# Mutating a minibinder against a MerR-like DNA binding protein

The target was a MerR-like DNA binding protein from Actinomycetes, possibly a single domain of it. The site was a helical stretch and the loop leading into it. All structures and binding effects described here were predicted by computer, and none was measured in a laboratory.

Target sequence: MSFGMVRITRTDLMDPDAFARACGLHPELVRRLVVLGLLEAFTDRSGRMWLPRSQLAVAARIQRLRAALPVNYAALGLVIDLLDRIAELEAALRRRPAAGPPGAAAGRTRPQPLARRPDDTYRTWG

Starting binder, 73 residues: SDDSDGSFLSSQELEQIAEIALRVIRLRKRGEGVSIEEALEYFRELVSKYLSPKDSEKVVELAKKFLKKFFNQ

Here is the predicted structure of the unmutated complex.
């Protein structure tokens, strides 16, 4: 019986159908995202699946990412991991720029760095 | 189309993924000092978790091509 875990707040957990409605995805897609590891879920003793409400933000991120980079869902986990790695690496560079001081941004010609980012110079393909 | 024979990514999708991968590889080389080969091996391992073997090979090959163009190899 117990209540330590009875402090489970039902508002923290959603069944897959409710989750799907809340984020505007098909329930089949929600289940697929769980299988792919893109969404976190767990199964209770009776075999029912539950998704934490916090995963709504993850689903929203997935939707924004897919809109910005129209790759299919099989690749989306990879893209998310890559983008997370970029964020980690950029943060680490701010703490410890391995190529030396901020002068490492000299590749951006520190004079007017923004509009002339390497990305722009890099778009040599159509 | 939303299927392209299963786990199949279009050429554009593969290029987009490879471009993102290039950013990871560049950052690792500059920030952690890993070799390009080490960064590609990490990328290959990551890719294989999500993509079919064929798509994985294509993405890795594209990333290598982008690296050559980027680092004048």
């Amino acid at each position: 019986m117990s209540f330590g875990m009875v402090r489970i707040t039902r508002t923290d957990l959603m069944d897959p159908d409710a989750f799907a409605r809340a984020c505007g995805l098909h329930p089949e897609l929600v289940r697929r995202l769980v299988v792919l590891g893109l969404l976190e879920a767990f199964t209770d003793r009776s075999g029912r699946m539950w998704l934490p409400r916090s995963q709504l933000a993850v689903a929203a991120r997935i939707q924004r990412l897919r809109a910005a980079l129209p790759v299919n869902y099989a690749a989306l986990g990879l893209v998310i991991d890559l983008l997370d790695r970029i964020a980690e690496l950029e943060a680490a560079l701010r703490r410890r720029p391995a190529a030396g001081p901020p002068g490492a941004a000299a590749g951006r010609t520190r004079p007017q760095p923004l509009a002339r980012r390497p990305d722009d110079t890099y778009r040599t393909w159509g | 189309s939303d299927d392209s024979d299963g786990s199949f990514l279009s050429s554009q999708e593969l290029e987009q993924i490879a471009e993102i991968a290039l950013r990871v590889i560049r950052l690792r080389k500059r920030g952690e000092g890993v070799s390009i080969e080490e960064a590609l091996e990490y990328f290959r391992e990551l890719v294989s978790k999500y993509l079919s073997p064929k798509d994985s090979e294509k993405v890795v090959e594209l990333a290598k091509k982008f690296l050559k163009k980027f680092f004048n190899q």

The site combined nonpolar target residues (Val71, Ala75, Leu78, Leu82, Ile86, Leu89) with charged ones (Asp81, Arg85, Glu90). The binder met it mainly through helices 1 and 2. Each trial mutated the working design, the best binder up to that point, and was compared with it.

## Helix 2 at target Asp81, and the length of helix 1

Trial 1 introduced Tyr50His, and predicted binding declined. In helix 2, Tyr50 had rested against target Gly77, Leu78 and Asp81 and hydrogen-bonded to Asp81. The smaller histidine may have covered this patch less well, but no reliable complex emerged to show it. Tyr50 stayed.

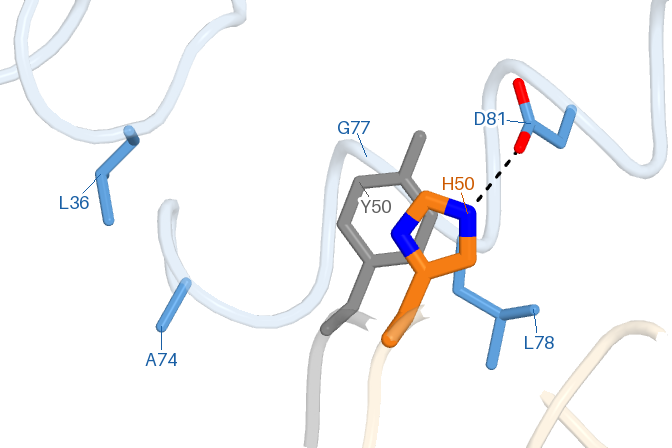
Tyr50His near target Gly77, Leu78 and Asp81, with the old side chain gray, the new one orange and target residues blue. These views use one predicted model apiece and draw its polar contacts as dashes; the description keeps to bonds found in a majority of the models.

In trial 2, predicted affinity after Arg23Glu/Val24Ala/Gly31Val/Tyr50His stood above that of the working design. Val31 in helix 1 packed against target Leu89 and Leu93, where glycine had only grazed Leu93. His50 kept the hydrogen bond to target Asp81. However, Glu23 traded a salt bridge with target Glu90 for a like-charge pairing, and Ala24 lost target Leu82. Added nonpolar packing plausibly outweighed these costs, though no mutation could be credited alone. All four were carried forward, including the histidine that had fared poorly by itself.

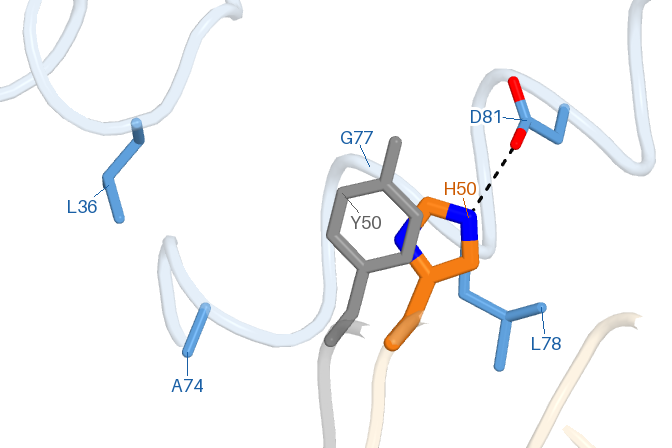
Tyr50His beside target Ala74, Gly77, Leu78 and Asp81.

Gln12Arg, in trial 3, likely made the binder neither tighter nor looser. Neither side chain held a lasting target contact from this helix 1 position, so the added charge had no evident partner. Gln12 was retained.

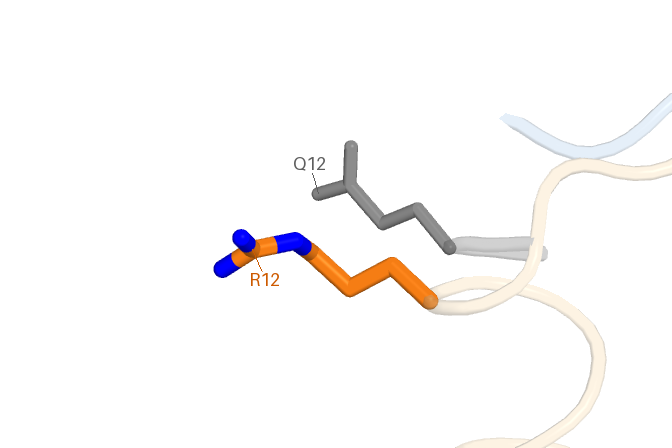
Gln12Arg, with no target residue near enough to draw.

Trial 4 brought in Val31Met/His50Thr, with a decline in predicted binding. Met31 kept target Leu89 and Leu93, added Ala92, and hydrogen-bonded through its backbone to target Arg96. The shorter Thr50 retained only target Leu78, giving up Gly77 and the hydrogen bond to Asp81; binder Leu46 also lost Asp81. Losses on helix 2 seemed to outweigh gains along helix 1, and both mutations were dropped.

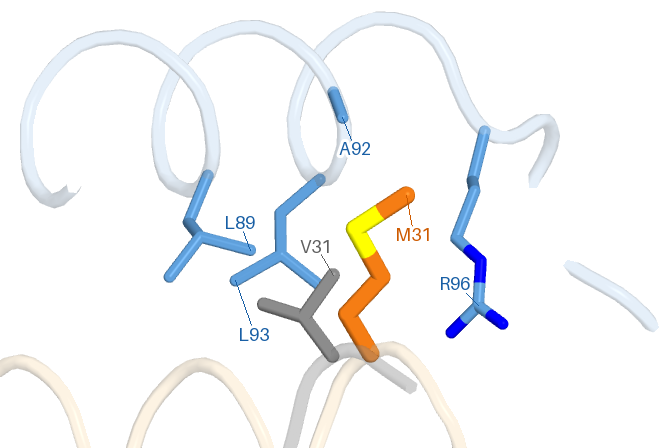
Val31Met among target Leu89, Ala92, Leu93 and Arg96.

## Around the target loop and along helix 1

In trial 5, computed affinity after Ile17Phe/Ala21Gln fell far below that of the working design. Binder Ile17 had lightly touched target Ala75, Leu78, Val79 and Leu82, while Ala21 had grazed Leu82. Larger side chains may have crowded this nonpolar surface, although the variant could not be placed with confidence. It was set aside.

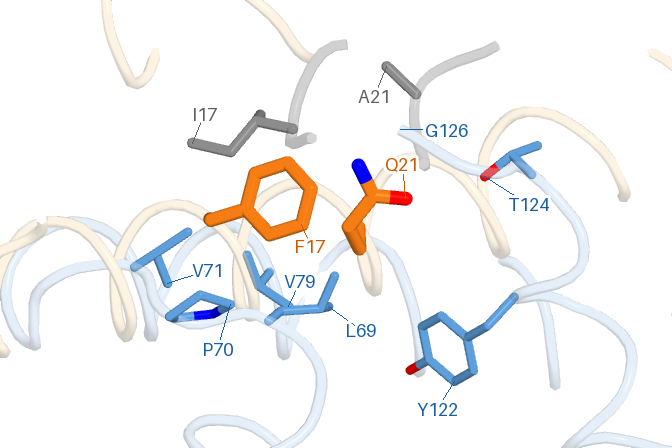
Ile17Phe/Ala21Gln laid onto the earlier pose, near target Leu69, Pro70, Val71 and Val79.

Trial 6 tested Leu9Phe, which likely made a much looser binder. Leu9, in the loop before helix 1, had packed on target Ala75. With phenylalanine there was no dependable binding pose, perhaps because a broad, rigid ring fitted poorly where leucine had sat. Leu9 remained.

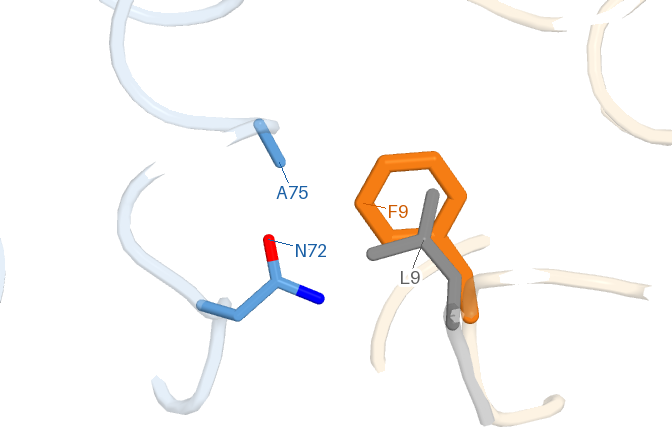
Leu9Phe next to target Asn72 and Ala75.

Trial 7 made the change Glu13Arg/Val31Trp, and predicted binding dropped steeply. Binder Glu13 had packed on target Val71 and hydrogen-bonded to the backbone of Asn72, while Val31 had lain against target Leu89 and Leu93. Either the charge reversal or the bulky tryptophan could have been responsible, and the uncertain pose left this open. Neither was kept.

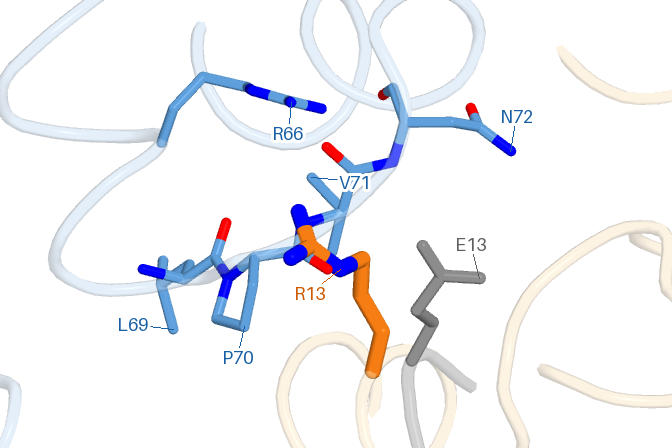
Glu13Arg laid onto the earlier pose, near target Arg66, Val71 and Asn72.

In trial 8, expected affinity after Glu19Tyr was about level with that of the working design. Position 19 in helix 1 made no persistent target contact with either residue. Binder His50 gained a hydrogen bond to the backbone of target Leu78, without apparent benefit. Glu19 stayed.

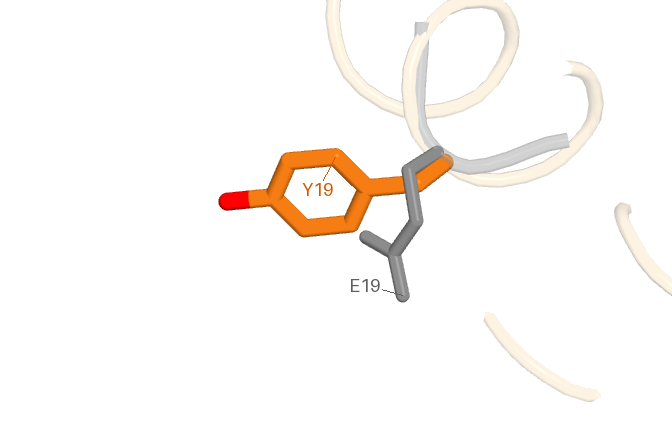
Glu19Tyr with the old binder laid onto the new pose and no target residue close enough to show.

## The surroundings of target Arg85

Arg28Glu, in trial 9, likely made the binder tighter. Arg28 in helix 1 had packed on target Leu89. Glutamate preserved that packing and added a salt bridge to target Arg85. The pose shifted, and binder His50 gained a hydrogen bond to the backbone of target Leu78. Replacing a positive charge with a negative one beside Arg85 was the most direct explanation, and Glu28 entered the working design.

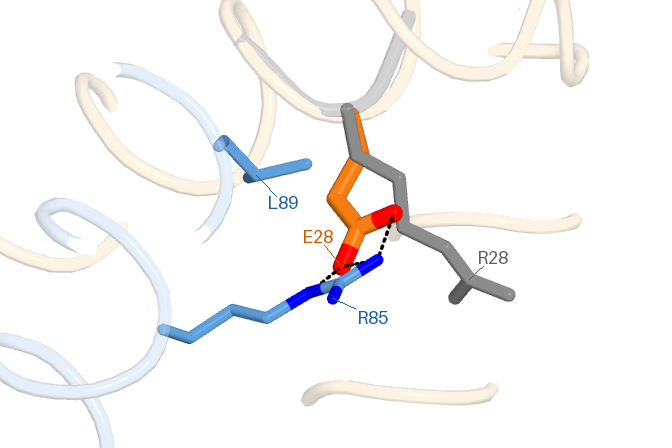
Arg28Glu by target Arg85 and Leu89, with the old binder laid onto the new pose.

Trial 10 introduced Glu28Gln/Arg30Ile, and predicted binding was essentially unchanged. Neutral Gln28 lost the salt bridge and only brushed target Arg85 and Leu89. Ile30 made a backbone hydrogen bond to target Arg96, where Arg30 had lacked a stable contact, and binder Leu27 reached target Glu90. These gains may have offset the loss, or the bridge itself mattered less than removing Arg28. The pair was not adopted.

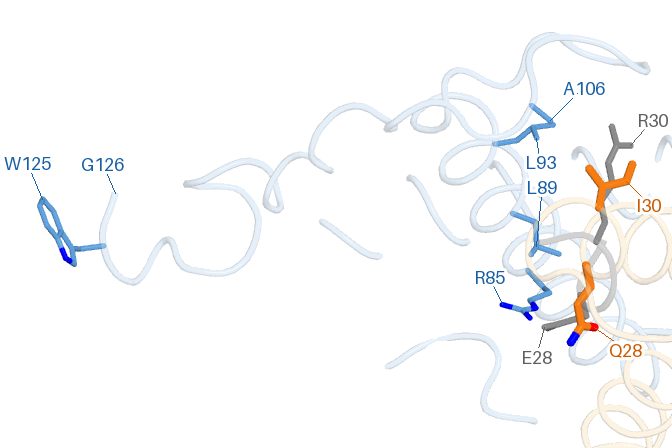
Glu28Gln/Arg30Ile near target Arg85, Leu89 and Leu93.

In trial 11, modelled affinity after Tyr42Glu stood roughly level with that of the working design. Both residues only skimmed target Arg85 from helix 2, although the pose moved. The new acid formed no salt bridge, suggesting that opposite charge alone was not enough without suitable geometry. Tyr42 was retained.

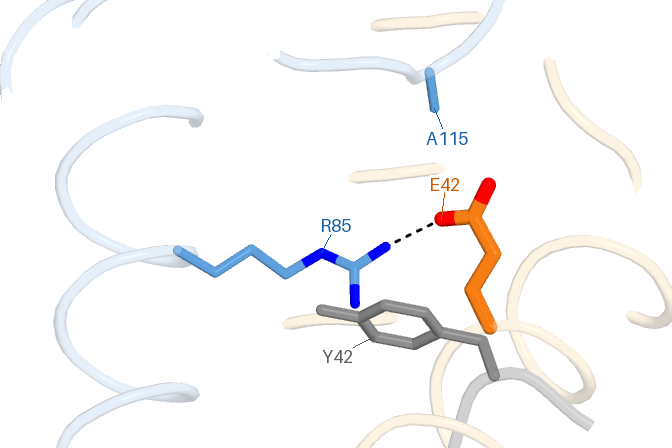
Tyr42Glu near target Arg85 and Ala115.

## Both ends of the site

Trial 12 combined Glu13Asp/Arg30Asn/His50Asp/Leu51Phe, likely making a far looser binder. Asp13 added a hydrogen bond to target Asn72, Phe51 added packing on target Ala74, and Asn30 had no steady partner. Asp50, however, replaced the hydrogen bond to target Asp81 with a close pairing of negative charges. The pose shifted and binder Leu46 lost target Leu78. Repulsion at Asp81 was a plausible cause, though not an isolated one. The set was discarded.

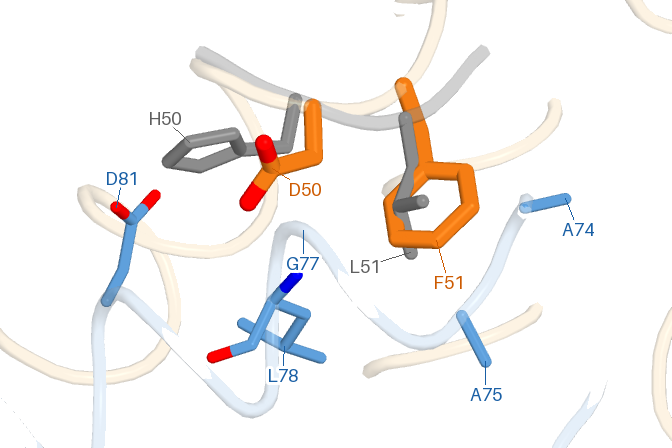
His50Asp/Leu51Phe by target Ala74, Leu78 and Asp81, with the old binder laid onto the new pose.

Trial 13 applied Asp5Glu/Leu27Phe/Val31Thr/Leu51Gly, and the predicted outcome was a large decline. Binder Leu27 had packed on target Ile86 and Leu89, Val31 on Leu89 and Leu93, and Leu51 on Leu78; Asp5 had been peripheral. Those nonpolar anchors became, respectively, bulkier, more polar and stripped of a side chain. Any could have contributed, as no credible complex was obtained. None was kept.

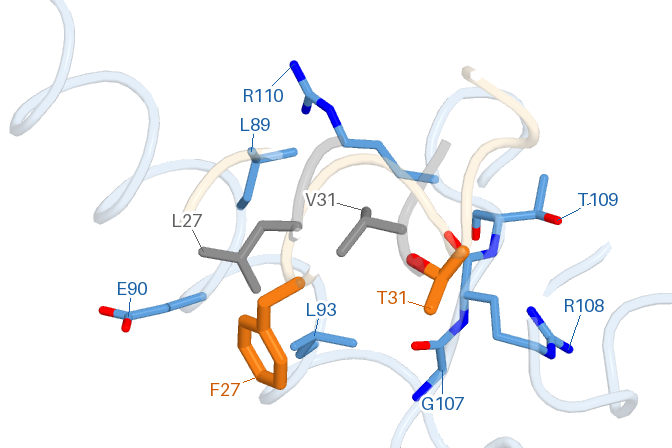
Leu27Phe/Val31Thr laid onto the earlier pose, near target Leu89, Glu90 and Leu93.

In trial 14, predicted affinity after Leu9Phe/Leu27Ile/Arg30Tyr/Leu46Glu stood far below that of the working design. Binder Leu27 had lain on target Ile86 and Leu89, and Leu46 on Leu78, Asp81 and Leu82, but the variant's placement was unreliable. Leu9Phe had already produced such a drop alone, so little could be inferred about its companions. The working design was unchanged.

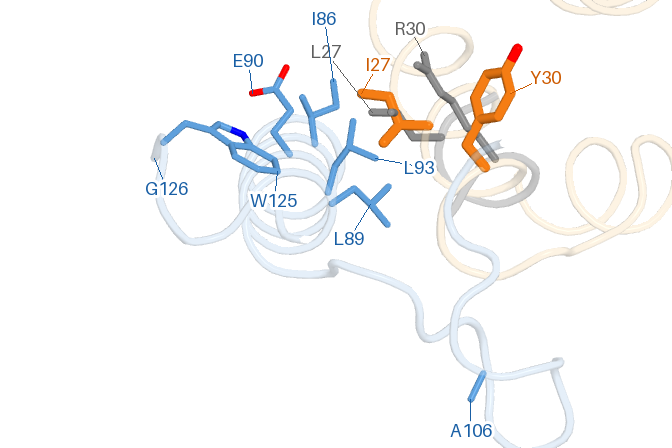
Leu27Ile/Arg30Tyr near target Ile86, Leu89, Glu90 and Leu93.

## Target Pro70 and the face of helix 2

Gln16Thr/Phe70Tyr, in trial 15, likely gave a tighter binder. In helix 1, Gln16 had made only glancing contact with target Leu69, Pro70 and Val71, whereas Thr16 packed against them. As the pose shifted, binder Gln12 reached target Pro70 and Glu13 packed on target Asn72. Binder position 70, in helix 3, had no steady target contact before or after. A compact, partly nonpolar threonine against the loop was the likelier contributor, though it was not tested alone. Both mutations were carried forward.

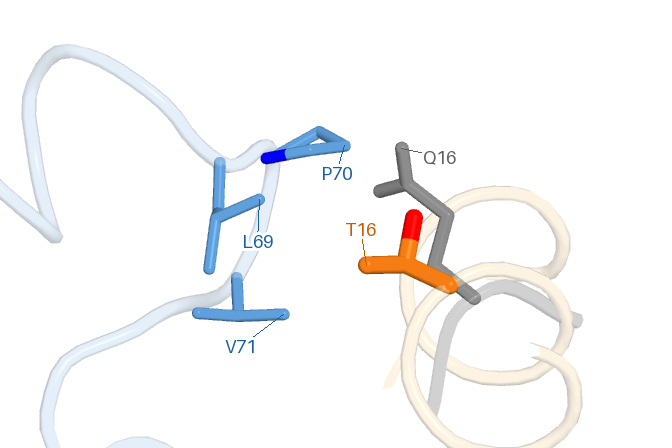
Gln16Thr against target Leu69, Pro70 and Val71.

Trial 16 introduced Gln12Lys/Glu45Tyr/Leu46Glu/Lys49Leu, with no appreciable change in predicted binding. Lys12 still packed on target Pro70, while Tyr45 and Leu49 had no lasting target contacts. In a shifted pose, Glu46 gave up leucine's packing on target Leu78, Asp81 and Leu82 and placed its charge near Asp81. The contacts did not explain why this was tolerated. The mutations were left out.

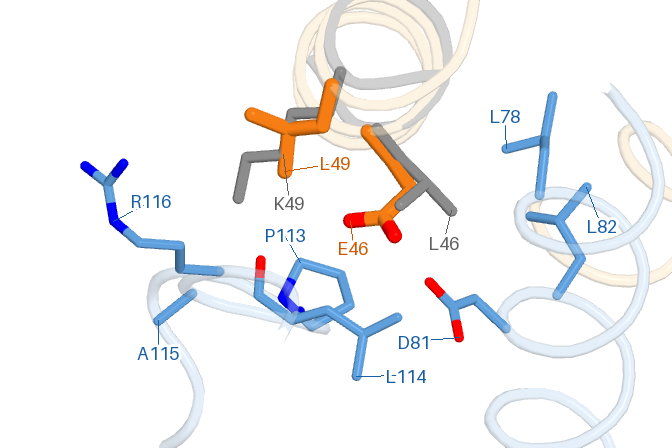
Leu46Glu/Lys49Leu near target Leu78, Asp81, Leu82 and Pro113.

In trial 17, predicted affinity after Glu13Ala/Leu46Arg/Val47Ala/Lys65Arg rose above that of the working design. Ala13 kept target Val71 but lost Asn72, and Ala47 only grazed target Leu78. Arg46 left leucine's contacts to pack on target Arg85 despite their like charges, while Arg65 in helix 3 made no steady contact. These local changes did not explain the gain. The pose also shifted, bringing binder Leu9 onto target Ala75, Ile17 onto Val71 and Phe43 onto Leu78, while Thr16 lost Val71. Smaller side chains at 13 and 47 may have allowed this repacking. All four mutations were kept.

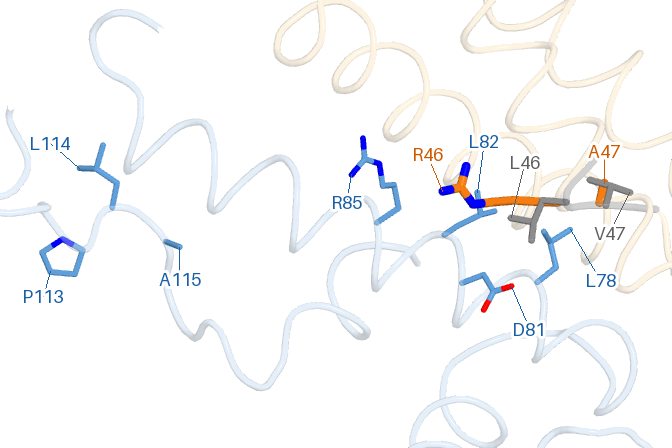
Leu46Arg/Val47Ala near target Leu78, Asp81, Leu82 and Arg85.

## The resulting interface

The trial 17 design was the best overall, with a confidently modelled interface and far better predicted binding than the start. It carried Glu13Ala/Gln16Thr/Arg23Glu/Val24Ala/Arg28Glu/Gly31Val/Leu46Arg/Val47Ala/Tyr50His/Lys65Arg/Phe70Tyr.

Final binder: SDDSDGSFLSSQALETIAEIALEAIRLEKRVEGVSIEEALEYFRERASKHLSPKDSEKVVELAKRFLKKYFNQ

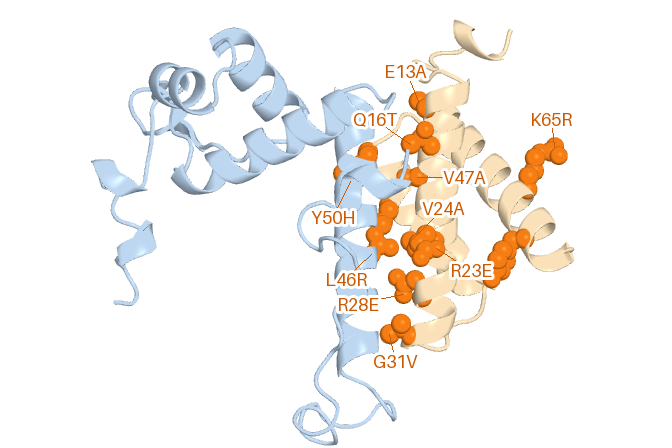
The final complex, with the target pale blue, the binder pale orange and side chains differing from the start as orange spheres.

The predictions favored a long strip of small to medium, mostly nonpolar side chains. At one end, binder Leu9 met target Ala75, while Ala13, Thr16 and Ile17 covered target Pro70 and Val71. In the middle, binder Ile20, Phe43 and Leu51 packed around target Leu78, Val79 and Leu82. At the other end, binder Ala24, Leu27 and Val31 lay along target Ile86, Leu89 and Leu93.

Among polar contacts, the predictions favored glutamate over arginine at binder position 28, which joined Glu32 in pairing with target Arg85. Position 50 appeared to suit a ring able to hydrogen-bond to target Asp81, although histidine did well only alongside other mutations. Positions 19 and 42 accepted the substitutions tried, and position 46 tolerated either charge in combination with other changes.

The clearest single change to avoid was phenylalanine at binder position 9. On evidence from combined mutations, the predictions also disfavored added bulk at 17, 21, 27 and 31, and threonine or aspartate at 50. Like-charge pairs at binder positions 23 and 46 survived in the best design but were never shown to help, so the safer features to copy were the continuous nonpolar packing and the partners for target Asp81 and Arg85.